# Editing a minibinder against an LVIVD repeat-containing protein

Target, an LVIVD repeat-containing protein from Cytophagales: MTRLFPSLLLLFSCLLLDGCKHYAPPPPPTTGATYRPVYATYATVRSVQTLAPQPLKNVGKIYVKDNYLFINEVGSGIHIVDNRDPANPVRLSFVSIPGNHELAVKDSILYADNTLDLVALNIANPRSIRVMKRIENAFPYPAFPQFTNVRFECADPDRGVVVRWEKSDVKNPQCYR

Starting minibinder, 66 residues: MYKVIDLDGKVQILSKEEVEKLVEELKSKSDDVFYIAEDEDGLTFIIHKNGVKEFGKRKLPEAKLL

In silico complex, binder last:
């Protein structure tokens, strides 16, 4: 008497309890504006230059050294101000640093983000500021807009560096946030 | 653990103790040698011979594919 029991296959289907916790990513936005990246070349973004004084518009961090102020212009660089007479500050120059949001100072070196990179500036003489060193690609590529609930054309690092996001009728956007 | 990037763009993953050793080794180097480090929370630091200086948070939120 040989009974074959085909029961072994039924045991594998009953051991998975999937009903209490459904793993799914959040759904992408279905409405709202679509956006396209606007590129600059890597060379343009990495061009740190001292310019004539610029108006203060959207001020970020401020560092005080002796009688000088180092004032972040959010996204753009650093104002250099002679503050010997606080009632009559004199704007000396603007150091253009594309994508600059943070600064930190140790001794006479100012460290600033430059979109993808970290730059170190010698600030020992505030009237003659120069780039000392650069760590290229210290920071993530800016692949997404700073606002949320949007669909957008995915950034392509081979086209350059994204410097802003433009509202556009993007056909079949592949990215969201 | 810390993600540490040198002037040549070389990335290392170092423990707190390894970072402390790196700071000690930097004391014998020129003043223009430094590193940037990122902790697990995305806080970044400049590592220089005269110590460590907080830089700020630099991680951006991730984009997702549709």
């Amino acid at each position: 008497m040989t009974r074959l029991f085909p029961s072994l296959l039924l045991l594998f289907s009953c051991l998975l309890l999937d009903g209490c916790k459904h793993y799914a990513p959040p759904p992408p936005p279905t409405t709202g504006a679509t956006y396209r990246p606007v590129y600059a070349t890597y060379a343009t973004v990495r061009s740190v230059q001292t310019l004539a004084p610029q108006p203060l518009k959207n001020v970020g961090k401020i560092y005080v050294k002796d009688n000088y102020l180092f004032i972040n212009e959010v996204g753009s660089g650093i104002h250099i101000v002679d503050n010997r007479d606080p009632a009559n500050p004199v704007r000396l120059s603007f150091v253009s640093i594309p994508g600059n949001h943070e600064l930190a100072v140790k001794d006479s070196i100012l460290y600033a983000d430059n979109t993808l990179d970290l730059v170190a500036l010698n600030i020992a003489n505030p009237r003659s500021i120069r780039v000392m060193k650069r760590i290229e690609n210290a920071f993530p590529y800016p692949a997404f807009p700073q606002f949320t609930n949007v669909r957008f054309e995915c950034a392509d690092p081979d086209r350059g560096v994204v410097v802003r996001w433009e509202k556009s009728d993007v056909k079949n956007p592949q990215c969201y946030r | 653990m810390y993600k540490v990037i040198d002037l040549d763009g070389k990335v290392q993953i170092l423990s707190k103790e390894e970072v402390e050793k790196l700071v000690e080794e930097l004391k014998s180097k020129s003043d223009d040698v430094f590193y940037i480090a990122e902790d697990e929370d995305g806080l970044t630091f400049i590592i220089h011979k005269n110590g460590v200086k907080e830089f700020g948070k630099r991680k951006l939120p991730e984009a997702k594919l549709l």

The site lay across several target strands and their adjoining loops. Target residues A104, Y111, L118, A120, I135 and F139 offered a largely hydrophobic surface, accompanied by the charged K61, E102, K106, D107, D113 and K133. The binder met this surface with its own strands and loops. All structures and binding outcomes here were predicted by modeling, not measured.

Each mutant was made from the best design so far and compared with it. Residues belong to the binder unless marked as the target's.

## K53L

The calculation favored K53L, in strand 5, and the edit was carried forward. Lysine had only grazed target A104 and V105, whereas leucine packed against target A104 and Y111. A nonpolar side chain probably suited this methyl group and aromatic ring better than a charged one.

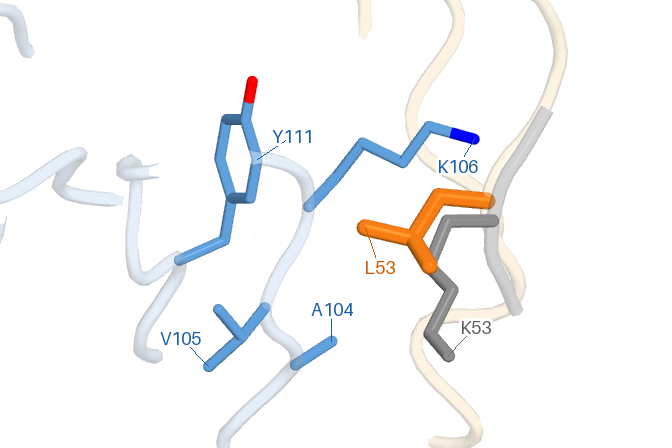
K53L, with the old side chain in gray, the new one in orange, and target A104, V105, K106 and Y111 in blue. Here and below, any dashes link polar atoms that lie close in one sampled model; some don't hold up in repeat predictions, and the text doesn't count them.

## L7K

The loop edit L7K was strongly disfavored. Leucine had rested against target K133 and I135, but lysine found no lasting contact, and the salt bridge from D32 to target K133 also disappeared. Replacing hydrophobic packing with a positive charge near a target lysine likely unsettled this patch.

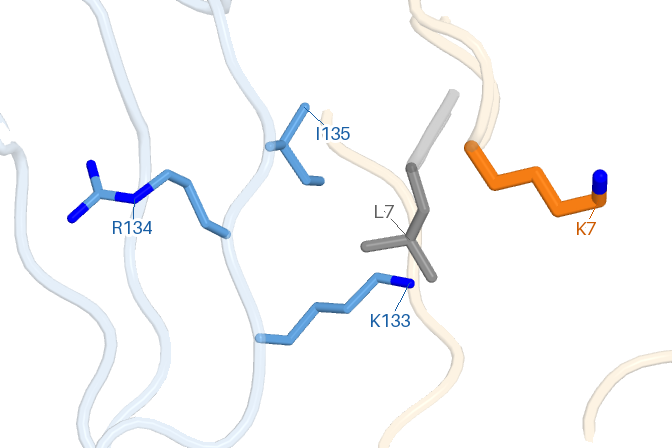
L7K beside target K133, R134 and I135.

## K57R

K57R, in a loop, left the prediction essentially unchanged and was not kept. Neither side chain engaged the target consistently, and the charge stayed the same.

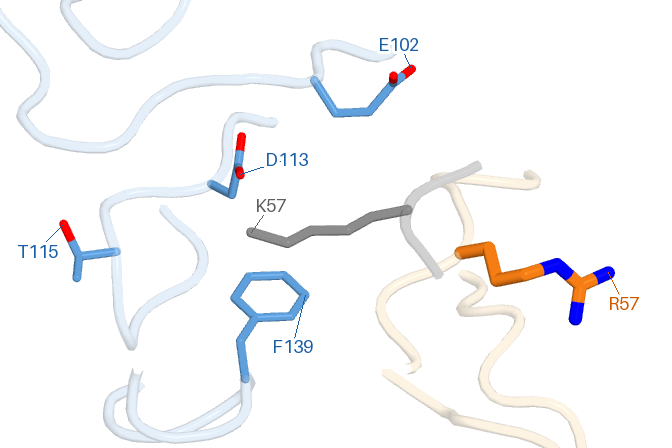
K57R with target E102, D113, T115 and F139.

## F55M

The calculation strongly disfavored F55M, in strand 5. Phenylalanine had nestled among target E102, L103, Y111, A112, D113, L118 and F139. Methionine reached target A104 and made a backbone hydrogen bond to target K61, but lost target L103, Y111 and F139. A flexible chain apparently could not replace the broad, flat ring.

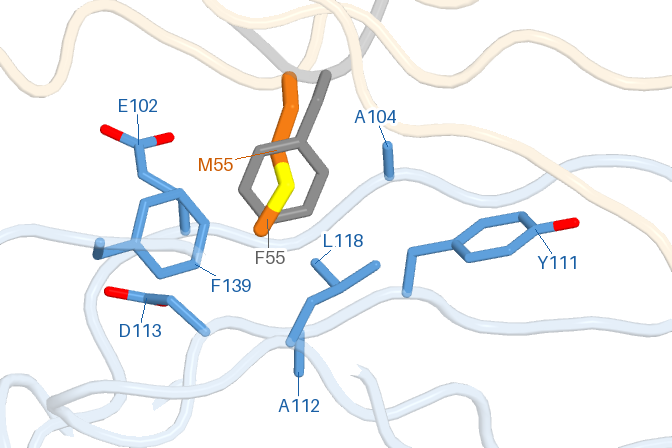
F55M among target E102, A104, Y111, D113, L118 and F139.

## P61V

P61V, in the C-terminal loop, was favored and joined K53L in the best design so far. Proline had merely brushed target F144. Valine lay against target A138, F139 and P140 and formed a backbone-to-backbone hydrogen bond with target A138. Removing the proline ring supplies an amide hydrogen and frees the backbone, either of which may have let the loop settle here. Elsewhere, F55 gained a backbone hydrogen bond to target K61.

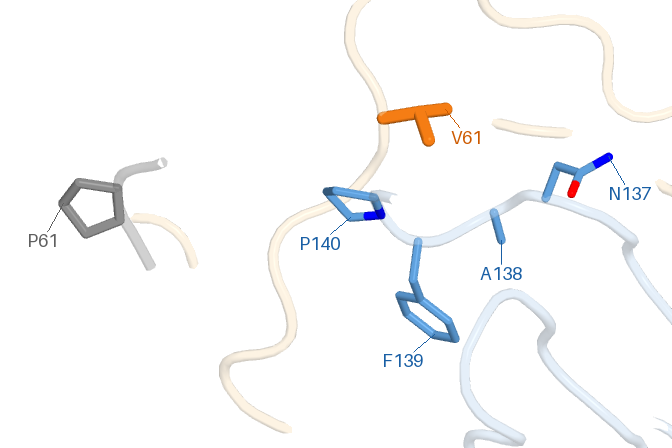
P61V near target N137, A138, F139 and P140, with the old binder superimposed on the new pose.

## D6H

In strand 1, D6H was disfavored. Both residues made only glancing contact with target I135, so the contacts did not explain the result.

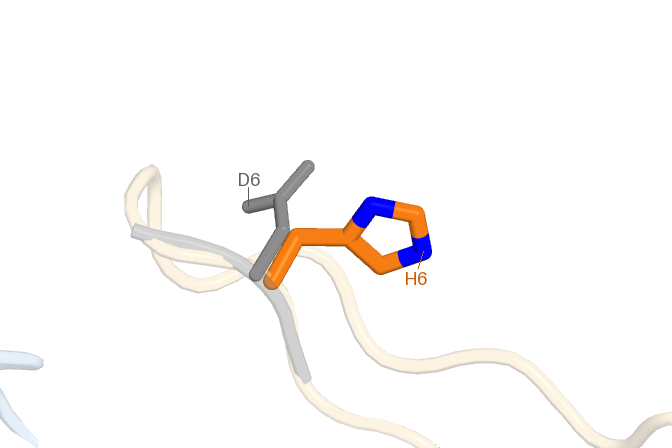
D6H, with no target residue close enough to draw.

## I5M

The calculation was indifferent to I5M, also in strand 1, and isoleucine stayed. Methionine preserved the packing against target A138 and extended to target I135, while K57 gained a backbone hydrogen bond to target E102. These additions brought no predicted benefit.

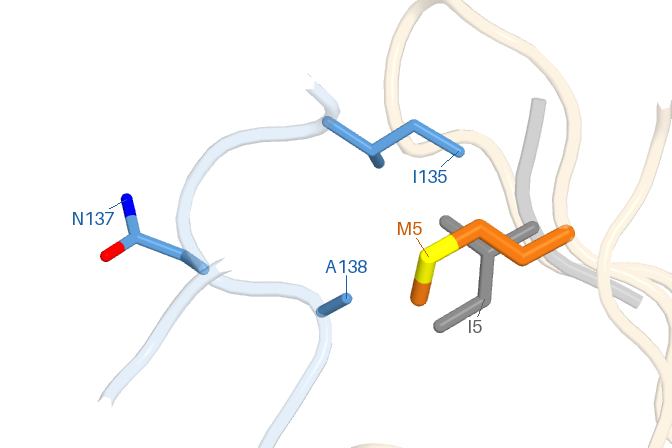
I5M beside target I135, N137 and A138.

## E54K

E54K, in strand 5, came out about even and was set aside. Glutamate and lysine each only skimmed target A104, which may be why reversing the charge mattered little.

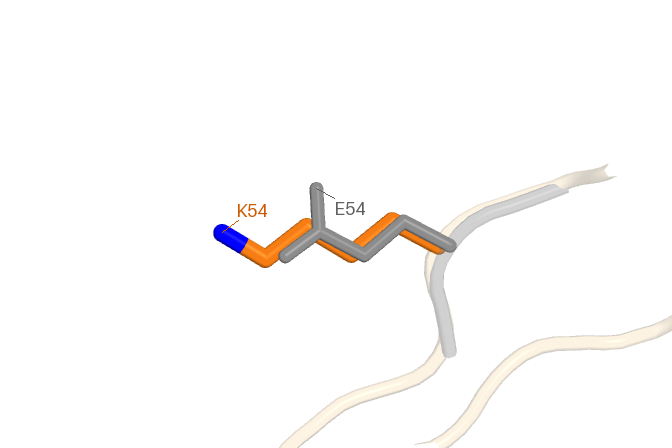
E54K, with no target residue within drawing distance.

## G56A

G56A, in strand 5, was heavily disfavored by the calculation. Alanine pressed against target E102, which glycine had scarcely reached. Meanwhile, F55 lost its backbone hydrogen bond to target K61, and R58 lost its salt bridge with target D113 and its hydrogen bond to the backbone of target T115. Even a methyl group may have crowded this spot enough to disrupt the neighboring polar contacts.

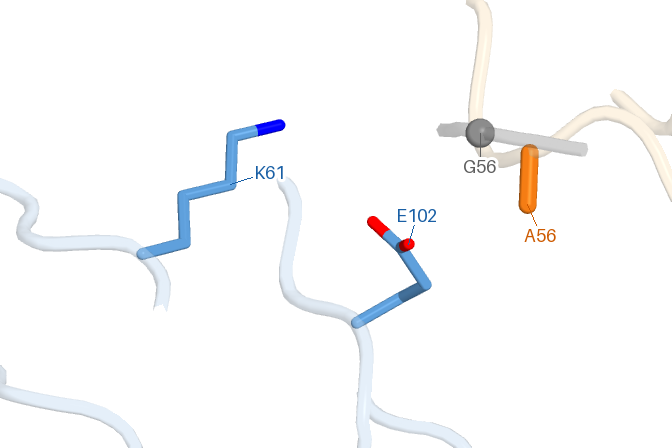
G56A next to target K61 and E102.

## F34L

The calculation disfavored the loop edit F34L. Phenylalanine had spanned target Y111, L118, A120, K133 and I135, and leucine no longer reached target L118 or A120. The smaller side chain probably left this hydrophobic patch underfilled.

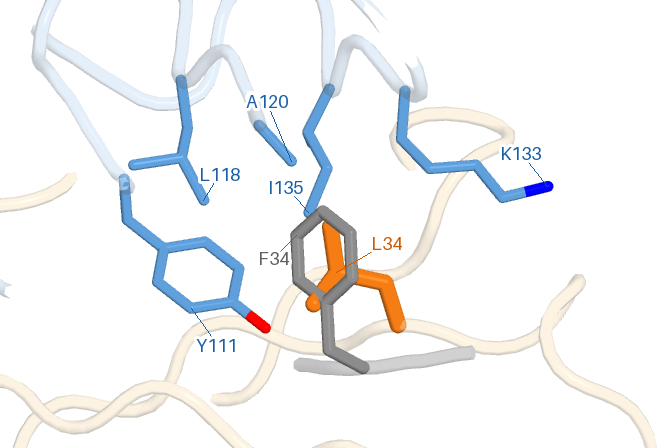
F34L among target Y111, L118, A120, K133 and I135.

## I5M, V33D and N50K

Combining I5M with the loop edits V33D and N50K made no appreciable difference, and the mutant was not kept. M5 again added packing against target I135, D33 made faint contact with target K133, and K50 replaced a hydrogen bond to target D107 with a salt bridge. However, D32 lost its salt bridge with target K133, and I46 lost its packing against target L118. Gains and losses may have canceled.

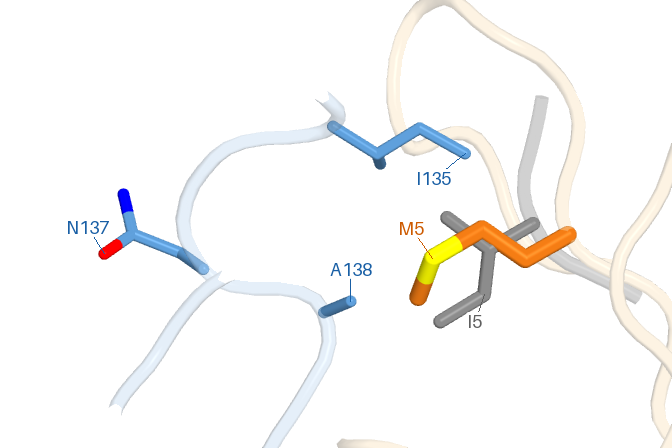
I5M in the combined mutant, with target I135, N137 and A138.

## L53V

L53V was neither favored nor disfavored, so leucine remained in strand 5. Leucine had contacted target A104, V105, K106 and Y111, while valine held only target A104. The earlier gain over lysine may therefore have owed more to nonpolar character than to reach.

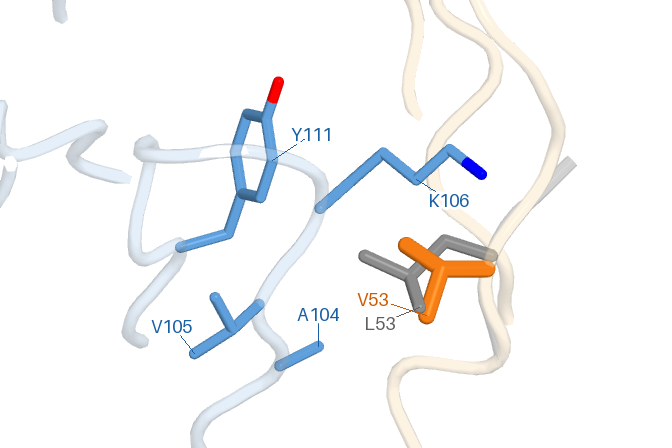
L53V beside target A104, V105, K106 and Y111.

## L7Y, F55K and G56H

Together, L7Y, F55K and G56H were strongly disfavored. The mutant could not be placed reliably on the target, so its contacts were unknown. A charge in place of the F55 ring and added bulk at G56 were plausible causes, but no edit could be singled out.

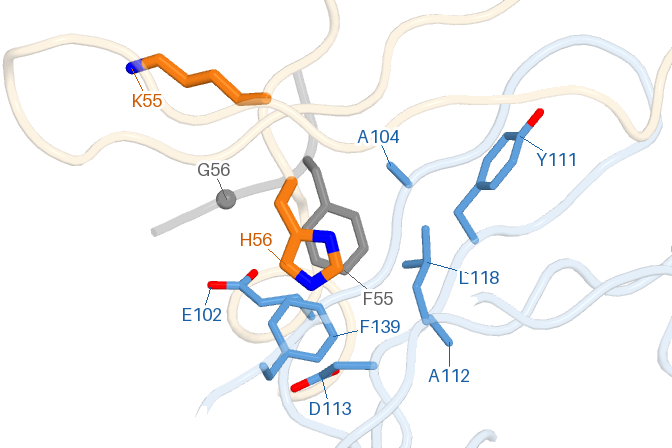
F55K and G56H overlaid on the earlier design's pose, near target E102, Y111, D113, L118 and F139.

## V33D, H48E and K64N

The calculation favored the loop edits V33D, H48E and K64N as a set, and all were carried forward. V33 had made no stable contact, but D33 took over the salt bridge with target K133 from D32, which now packed against target I109 and M132. Position 48 stayed marginal, with glutamate grazing target K106 and Y111, and position 64 remained unengaged.

The more negative charge may have suited the target lysines nearby. Credit could not go to V33D alone, since it was never isolated and had also appeared in a neutral mutant.

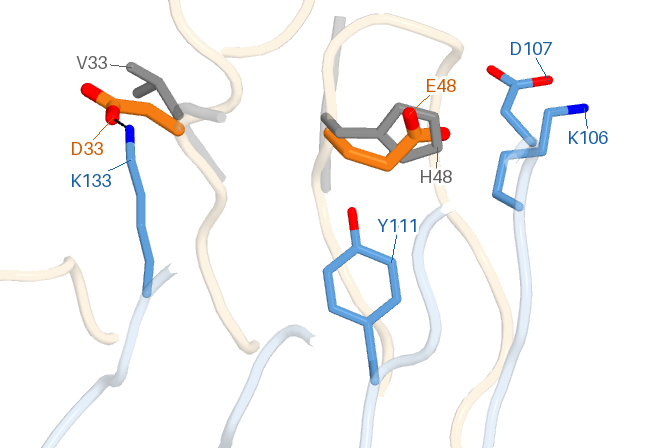
H48E and V33D with target K106, D107, Y111 and K133.

## L60Y

L60Y, in the C-terminal loop, was roughly level with the best design so far and was not adopted. The binder shifted, and tyrosine met target P142 and Q146 in place of leucine's contact with target F139. The backbone hydrogen bonds from F55 to target K61 and from V61 to target A138 were lost, possibly offsetting the new packing.

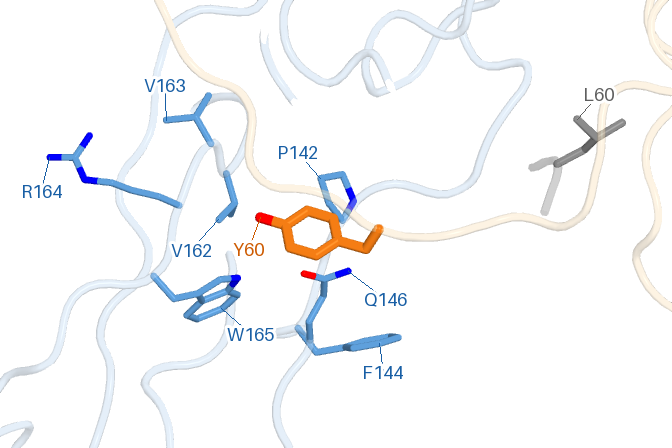
L60Y near target P142, F144, Q146 and W165, with the old binder superimposed on the new pose.

## D6S, F55G and K59N

The mutant carrying D6S, F55G and K59N was heavily disfavored. No dependable binding arrangement emerged. D6 and the loop residue K59 had touched the target only lightly, making removal of the F55 ring the likeliest cause, although the edits were not separated.

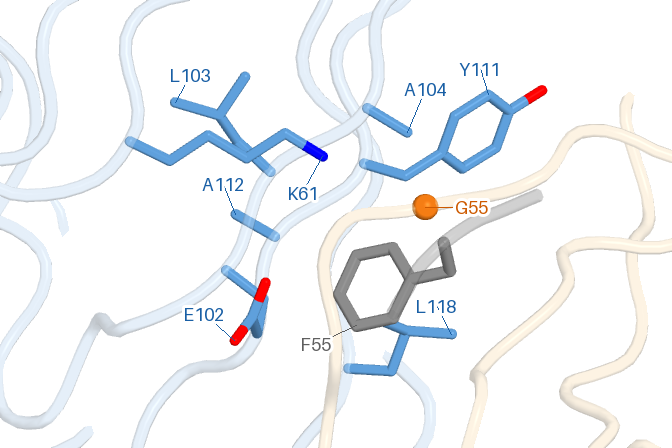
F55G among target K61, E102, L103, Y111, A112 and L118.

## F55W

F55W was disfavored by the calculation. Tryptophan kept much of phenylalanine's packing and added target A104 and F139, but lost target Y111 and the backbone hydrogen bond to target K61. Methionine had also lost target Y111, with a larger penalty, suggesting that an aromatic ring helped here and that phenylalanine's shape fitted best.

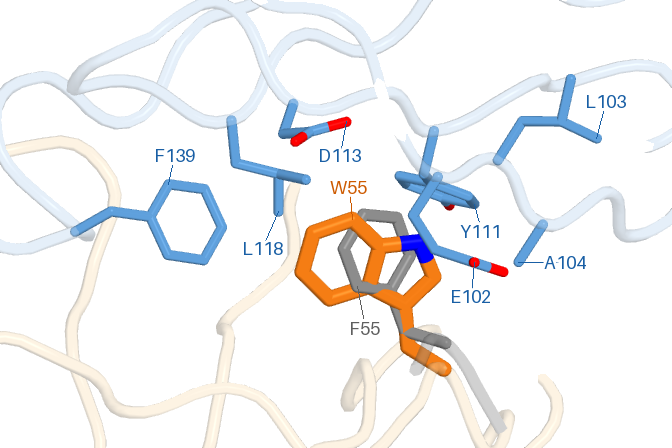
F55W among target E102, L103, A104, Y111, L118 and F139.

## L7I, F34M and R58N

The calculation disfavored the combined loop edits L7I, F34M and R58N. The binder shifted, with M34 retaining phenylalanine's partners but I7 only brushing target R134 and I135. N58 rested against target P140, giving up arginine's contacts with target D113, T115 and F139. D33 also lost its salt bridge with target K133. Broken charge pairs and looser packing may both have contributed, though the blame could not be divided among the edits.

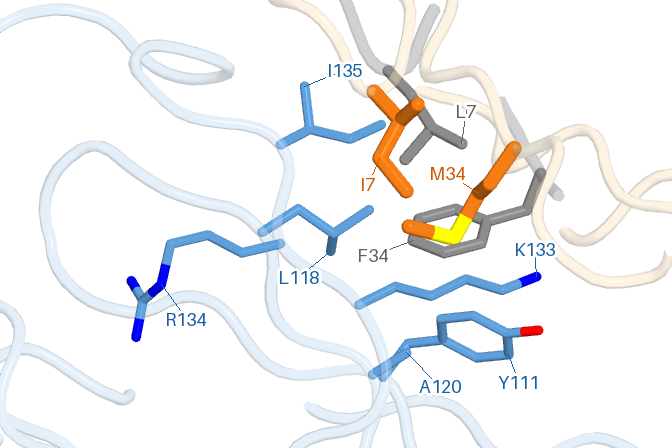
F34M and L7I with target Y111, L118, A120, K133, R134 and I135.

## The design with V33D, H48E, K53L, P61V and K64N

The best design overall carried these five edits, and the calculation strongly favored it over the start, with a confidently predicted interface.

Final sequence: MYKVIDLDGKVQILSKEEVEKLVEELKSKSDDDFYIAEDEDGLTFIIEKNGVLEFGKRKLVEANLL

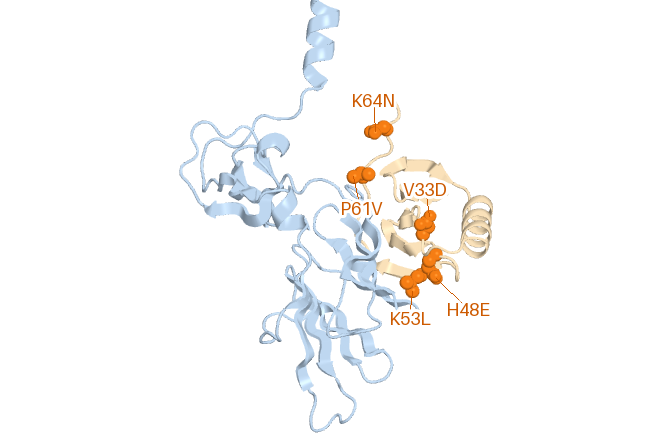
The final complex, with the target in pale blue, the binder in pale orange and side chains that differ from the start as orange spheres.

## What the predictions favored

The predictions favored a hydrophobic center built on phenylalanines at 34 and 55, both against target Y111 and L118. I36 and I46 also packed there but were never varied. Around this center, the preferred residues were leucine at 7, leucine or valine at 53, glycine at 56, and valine over proline at 61, where the backbone bonded to target A138. The best design also paired D33 with target K133 and R58 with target D113, although those positions changed only alongside others.

Changes to avoid, by the same predictions, were replacing either phenylalanine, adding bulk at 56, placing a positive charge at 7 near target K133 and, for unclear reasons, putting histidine at 6. Extra peripheral contacts at 5 or 60 brought no computed gain.